# Tuning a minibinder against a Ralstonia sulfur transfer protein

The target, a sulfur transfer protein from Ralstonia: MARTLRRARIARTCFAMTLNVTLNDLSLALPAGSTLADAIAFVTTTAAPQLQIAPPFAASVNGDFVPKARHAQHALRSGDRIALVQPVVGG

The starting binder, 93 residues long: SEEEERVRRKLRYYRRGFRELRRLARYYLRRARDPHSRRVRRYRRYFRRFRRRLRRLERSDDEDEIARLIDELDDDVLRLTFDTWVLKKELRQ

Co-folded model of the target and the binder:
């Protein structure tokens, strides 16, 4: 049983409003108004090796798939659960 | 031409995806706890859409339609990837 990610809390807290979401096993603190695209960009620049995930991947919020074209328009809320999943087809 | 080669590569990718997703679907859907659940019905609906769009891409000569279908099929593969992952998780409990 391999656990590839340690539970990590990455918090970028400012005094303004923040959103607290999860992405796979990571807890993220993101600025208010962040979208799914923002969360993905944040983790790919700060935690990609820990996630062991490379594009393309499927993304969902709260168990609902979000098409790639909608990532930038999908507003996040505190408590949202984001999952990134590798495709069944290699490449 | 470069465009024709790109489309041919995409077709190979989607055909592989179709075969793998069909194999995984047969395995997980046969073993689903509730074969009539909303999740199973949704999976079957999206799989049919994927298949329909792939067949349309194979027949299309319209460059605008081809580009649109490729965008849609890329998302279809990812959606079915996610739905298969969910079915797999539900089987494992």

The binder's third helix lies across target strand residues Ala58, Ser60 and Val85 and neighboring loop residues, including Phe65 and Pro87. Its first helix meets Val88 and Val89 in the target's tail.

All structures and effects described here are a model's predictions, plausible but unconfirmed by measurement. Each variant is made from the working design, the best so far, which begins as the starting binder.

## 1. Y13E

Binder Tyr13 rests against target Val89. Is Y13E likely to reinforce the interaction?

No, it likely undermines it. Glu13 only grazes Val89, and a charged carboxylate is probably a poor substitute for a ring beside this nonpolar side chain. Tyr13 stays.

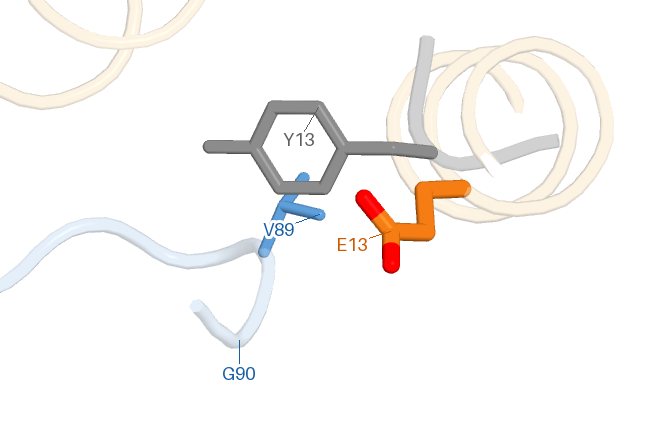
Y13E near target Val89 and Gly90, with the old side chain gray, the new one orange and target residues blue. Dashes in these pictures mark polar contacts in a single prediction; a bond that most other predictions lack is treated as absent in the text.

## 2. R42K and L78F

Binder Arg42 has no lasting target contact, while Leu78 nestles among target Pro56, Phe57, Ala58, Phe65 and Pro87. Should we expect R42K with L78F to improve the binder?

No, expect a steep decline. The binder can no longer be placed reliably on the target. Phenylalanine may be too bulky for the leucine's pocket, though the two mutations cannot be judged separately.

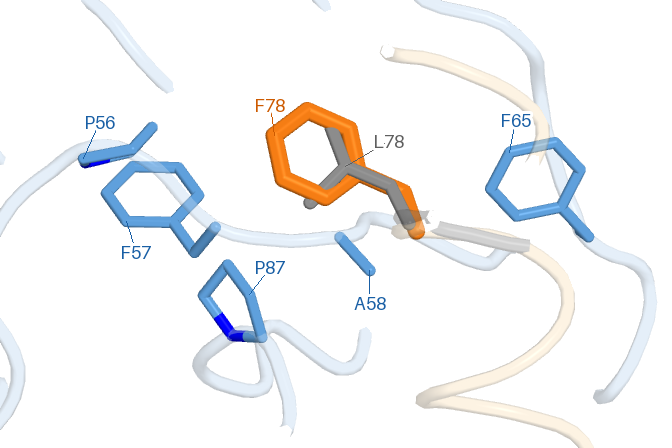
L78F among target Pro56, Phe57, Ala58, Phe65 and Pro87.

## 3. R42E and L78A

R42E reverses a binder charge outside the interface, and L78A shortens the pocket leucine. Is the predicted effect on binding a gain, a loss or neutral?

A loss. Glu42 makes no stable contact, and Ala78 reaches only target Ala58 and Phe65. An underfilled hydrophobic pocket is the likely cause, although the charge reversal could contribute.

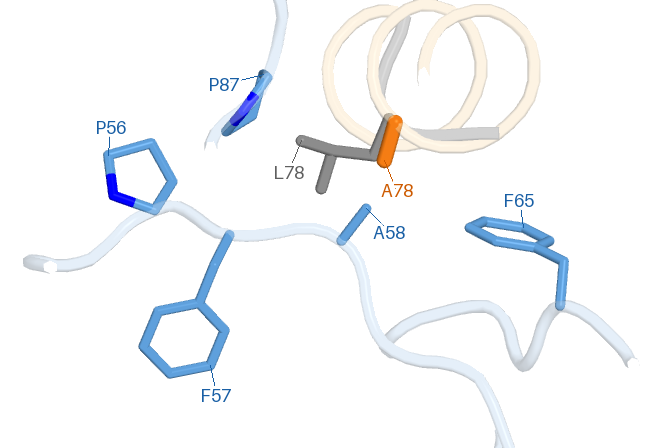
L78A among target Pro56, Phe57, Ala58, Phe65 and Pro87.

## 4. R79L and F82W

Binder Arg79 lies against target Phe65, and binder Phe82 covers target Ser60, Gly63 and Phe65. True or false: R79L with F82W would favor binding?

False; the pair is predicted to disfavor it. No dependable bound arrangement emerges. Tryptophan may crowd the surface that phenylalanine fits, leucine may lack arginine's reach, or both.

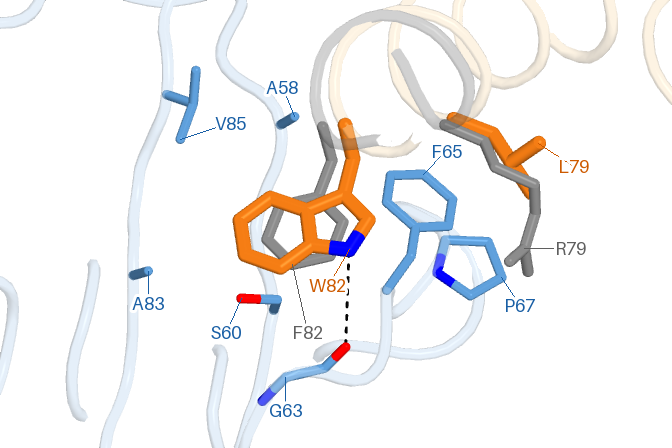
R79L and F82W near target Ser60, Gly63, Phe65 and Pro67.

## 5. Y13E and R79V

Binder Tyr13 and Arg79 touch target Val89 and Phe65, respectively. Are Y13E and R79V together likely to strengthen the interaction?

No, they likely weaken it severely, and the binder's placement becomes uncertain. Since Y13E alone costs less, R79V appears to add harm, perhaps because valine is short and poorly suited to helices.

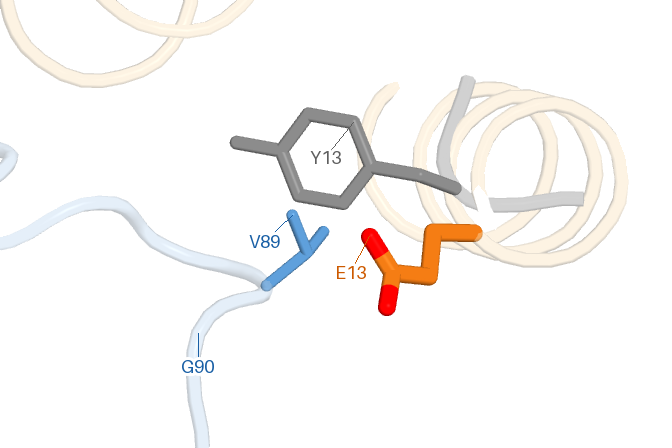
Y13E near target Val89 and Gly90.

## 6. L21S

Binder Leu21 leans on target Val88. If we introduce L21S, should the binder improve?

No, expect no meaningful change. Ser21 has no regular contact, and binder Thr81 also loses its nonpolar contact with Val88. These losses seem tolerable, but the variant is not kept.

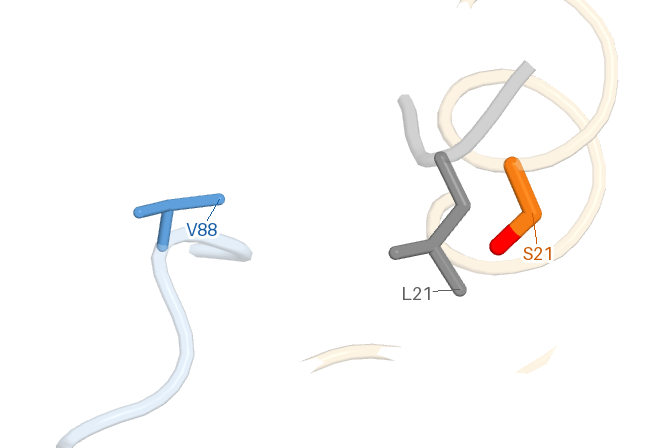
L21S beside target Val88.

## 7. P35K

Pro35 sits in a binder loop, clear of the target. Is P35K a predicted gain, a loss or neutral?

Neutral. Lys35 also stays out of contact, which probably explains the result. The starting binder remains the working design.

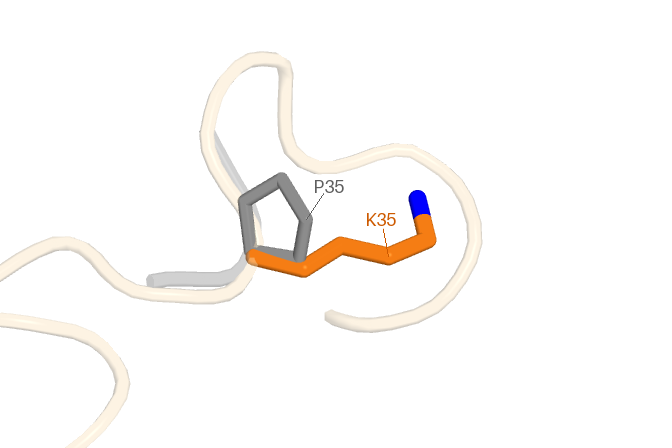
P35K, with no target residue near enough to draw.

## 8. Y13M

Y13M puts a flexible, nonpolar chain where binder Tyr13 meets target Val89. True or false: this would favor binding?

False; predicted binding weakens. Met13 still contacts Val89, so hydrophobic contact alone seems insufficient. Tyrosine's broad, rigid ring may support the tail better.

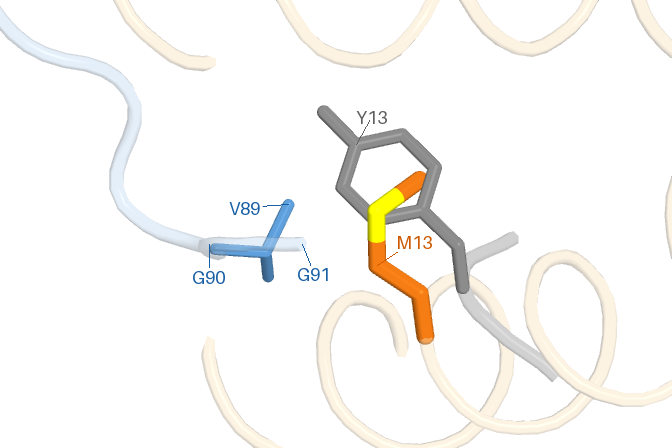
Y13M beside target Val89, Gly90 and Gly91.

## 9. L78N and R79V

Binder Leu78 fills the pocket beside target Phe65, which binder Arg79 also touches. Is the interaction likely to be reinforced by L78N with R79V?

No, it is likely undermined badly, and the model finds no convincing way to seat the binder. Burying a polar amide among nonpolar residues is probably costly, but R79V may share the blame.

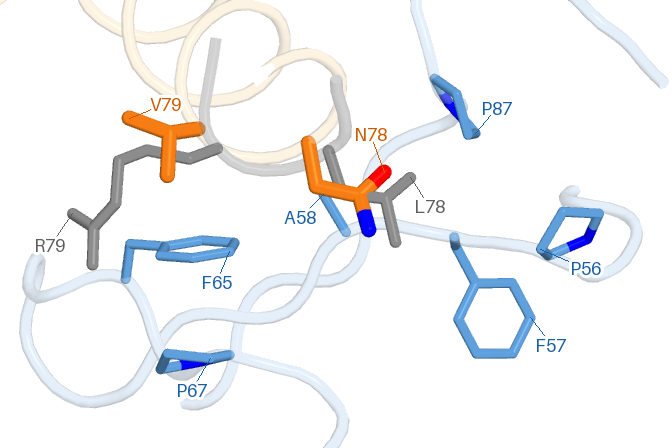
L78N and R79V near target Pro56, Phe57, Ala58, Phe65, Pro67 and Pro87.

## 10. R79M and W85F

Binder Arg79 meets target Phe65, and binder Trp85 covers target Val85. Should we expect improvement from R79M with W85F?

No, expect a large decline, with no trustworthy bound structure. Methionine removes a charge and phenylalanine shrinks an aromatic surface; either could be responsible.

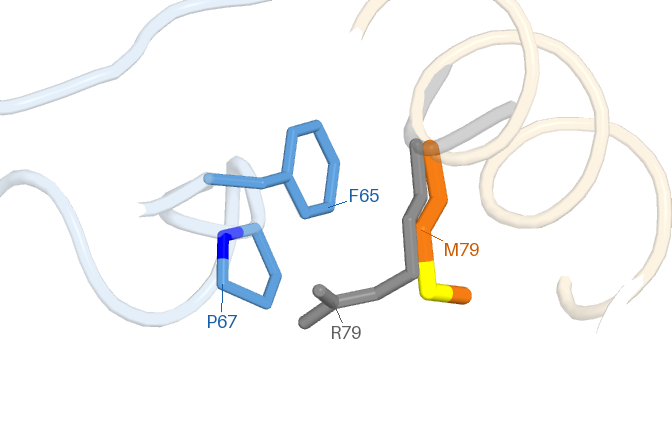
R79M near target Phe65 and Pro67.

## 11. L24I

Binder Leu24 touches target Val88. Does L24I count as a gain, a loss or neutral for predicted binding?

Neutral. Ile24 keeps the contact, though binder Thr81 no longer fits snugly against Val88. Either of these similar hydrophobic side chains apparently serves, and Leu24 stays.

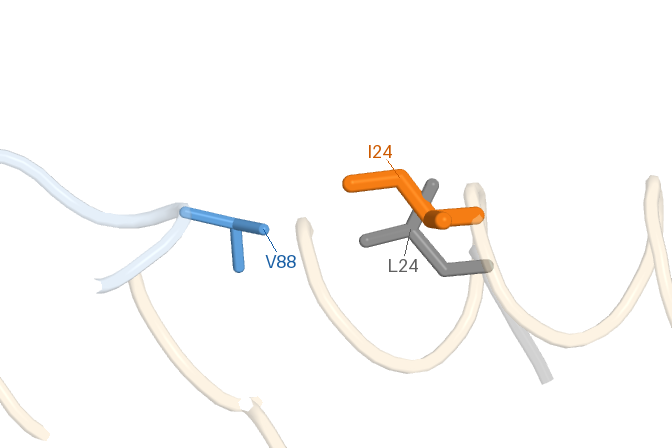
L24I beside target Val88.

## 12. T84L

Binder Thr84, in the third helix, has no persistent target contact. True or false: T84L would favor binding?

True, by prediction, and T84L enters the working design. Leu84 does not engage the target either, but binder Arg16 gains a hydrogen bond to the backbone of target Gly90. Leucine favors helices more than threonine does, so it may help indirectly by steadying the binder.

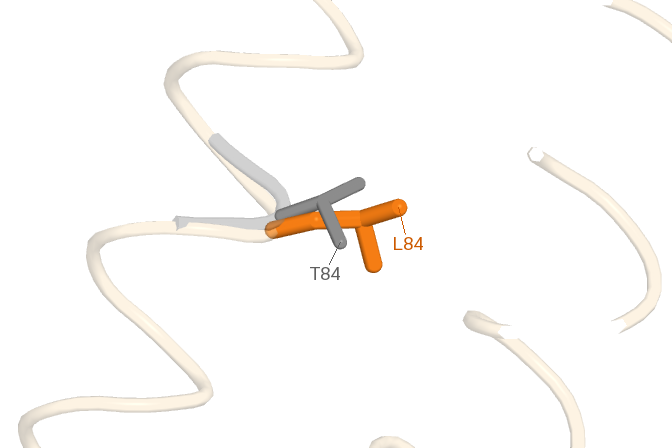
T84L, with no target residue near enough to draw.

## 13. G17A

Binder Gly17, in the first helix, just brushes target Val89. Is G17A likely to reinforce the interaction?

Yes, it likely does, and G17A joins T84L in the working design. Ala17 lightly touches both Val88 and Val89. Its methyl group may stiffen the helix while adding a little nonpolar surface.

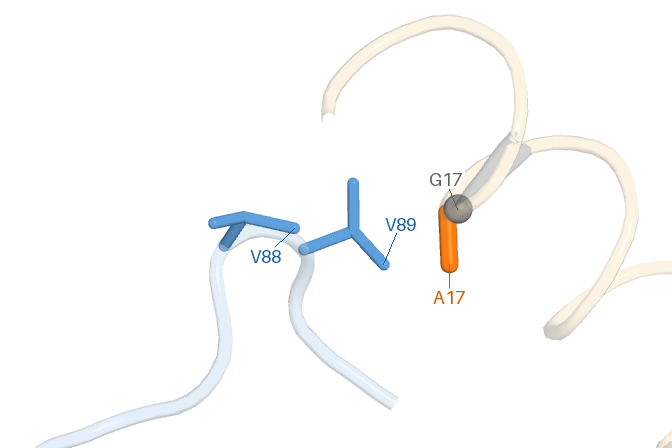
G17A beside target Val88 and Val89.

## 14. Y13H

Binder Tyr13 now lies along target Val89, Gly90 and Gly91. If we introduce Y13H, should the binder improve?

No, expect a decline. His13 contacts Val89 and Gly91 and hydrogen-bonds to the Gly90 backbone. That bond apparently cannot compensate for a smaller, more polar ring.

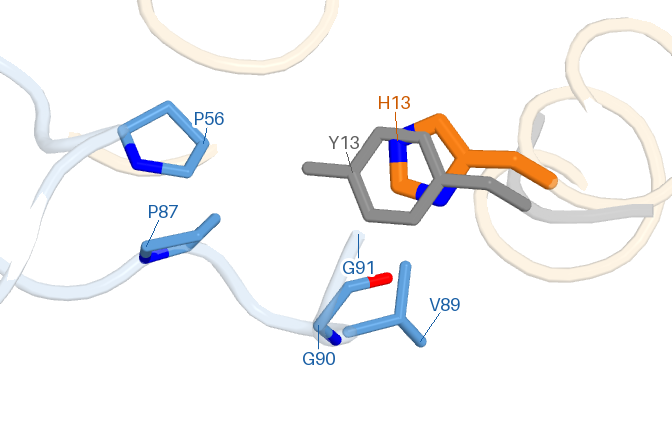
Y13H near target Pro56, Pro87, Val89, Gly90 and Gly91.

## 15. R79S

R79S shortens binder Arg79, which flanks target Phe65. Is the predicted result a gain, a loss or neutral?

A large loss. Ser79 still touches Phe65, but target Val88 loses its contacts with binder Glu20 and Leu21 and its backbone hydrogen bond with binder Thr81. The long, charged arginine may help orient the whole binder.

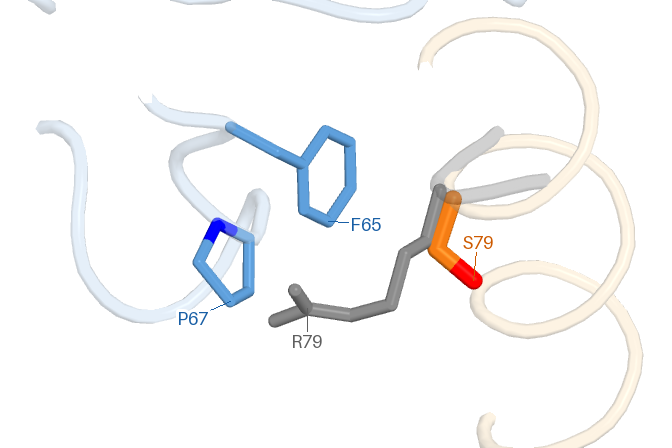
R79S near target Phe65 and Pro67.

## 16. V7A and T81S

Binder Val7 has no stable target contact, while binder Thr81 touches target Pro87 and Val88 and hydrogen-bonds to the Val88 backbone. True or false: V7A with T81S would favor binding?

True, with a large predicted gain, and both are carried forward. Ala7 stays off the target. Ser81 keeps the Pro87 contact and the hydrogen bond but no longer presses against Val88, and binder Tyr13 gains a hydrogen bond to the target's Val89 backbone. Removing threonine's methyl may let the tail settle better, though neither mutation is tested alone.

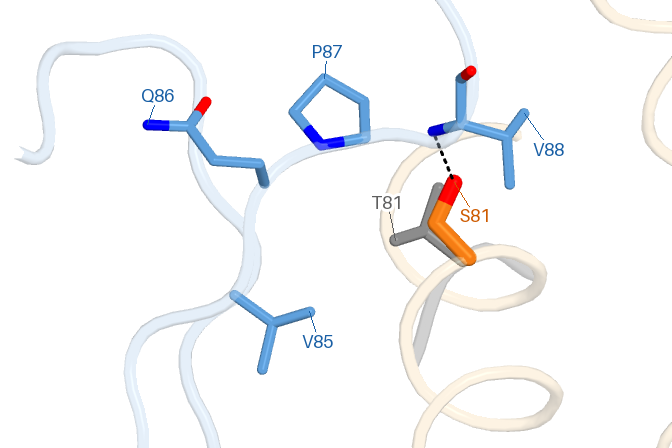
T81S near target Val85, Gln86, Pro87 and Val88.

## 17. E5R

Binder Glu5, early in the first helix, has no sustained target contact. Is E5R likely to reinforce the interaction?

No, it likely leaves it as is. Arg5 finds no partner on the target either, so its charge probably matters little. Glu5 stays.

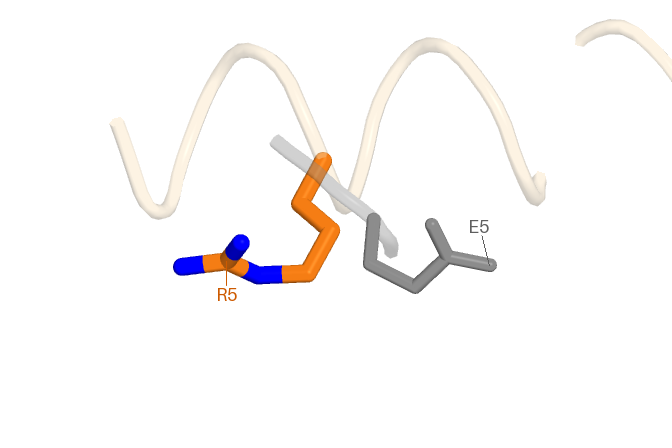
E5R, with no target residue near enough to draw.

## What this target wants

The best design carries V7A, G17A, T81S and T84L and is predicted to be far better than the start: SEEEERARRKLRYYRRAFRELRRLARYYLRRARDPHSRRVRRYRRYFRRFRRRLRRLERSDDEDEIARLIDELDDDVLRLSFDLWVLKKELRQ

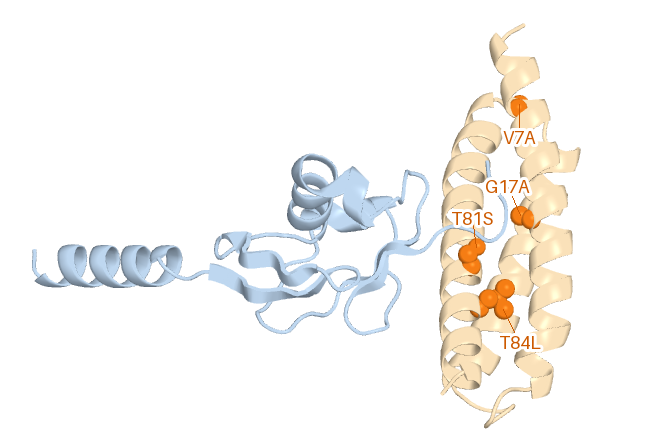
The final complex, with the target pale blue, the binder pale orange and side chains that differ from the start as orange spheres.

Around target Phe65, the predictions favor a medium-sized hydrophobic side chain at binder position 78, arginine at 79, and the aromatic Phe82 and Trp85. Every variant altering these fares worse, although only Arg79 is changed alone. Binder Asp75 and Arg39 add hydrogen bonds to the backbones of target Lys68 and Gly63, but their importance is untested.

Along the target's tail, the predictions favor tyrosine at binder position 13, alanine over glycine at 17, and a small hydroxyl side chain at 81, paired with Ala7. Binder Ser81, Tyr13 and Arg16 hydrogen-bond to the backbones of target Val88, Val89 and Gly90, while binder Leu84 seems to help indirectly. Binder positions 21 and 24 are more forgiving, accepting serine and isoleucine, respectively.

The predictions argue against replacing Tyr13 or Arg79 and, less directly, against making position 78 bulkier, smaller or polar.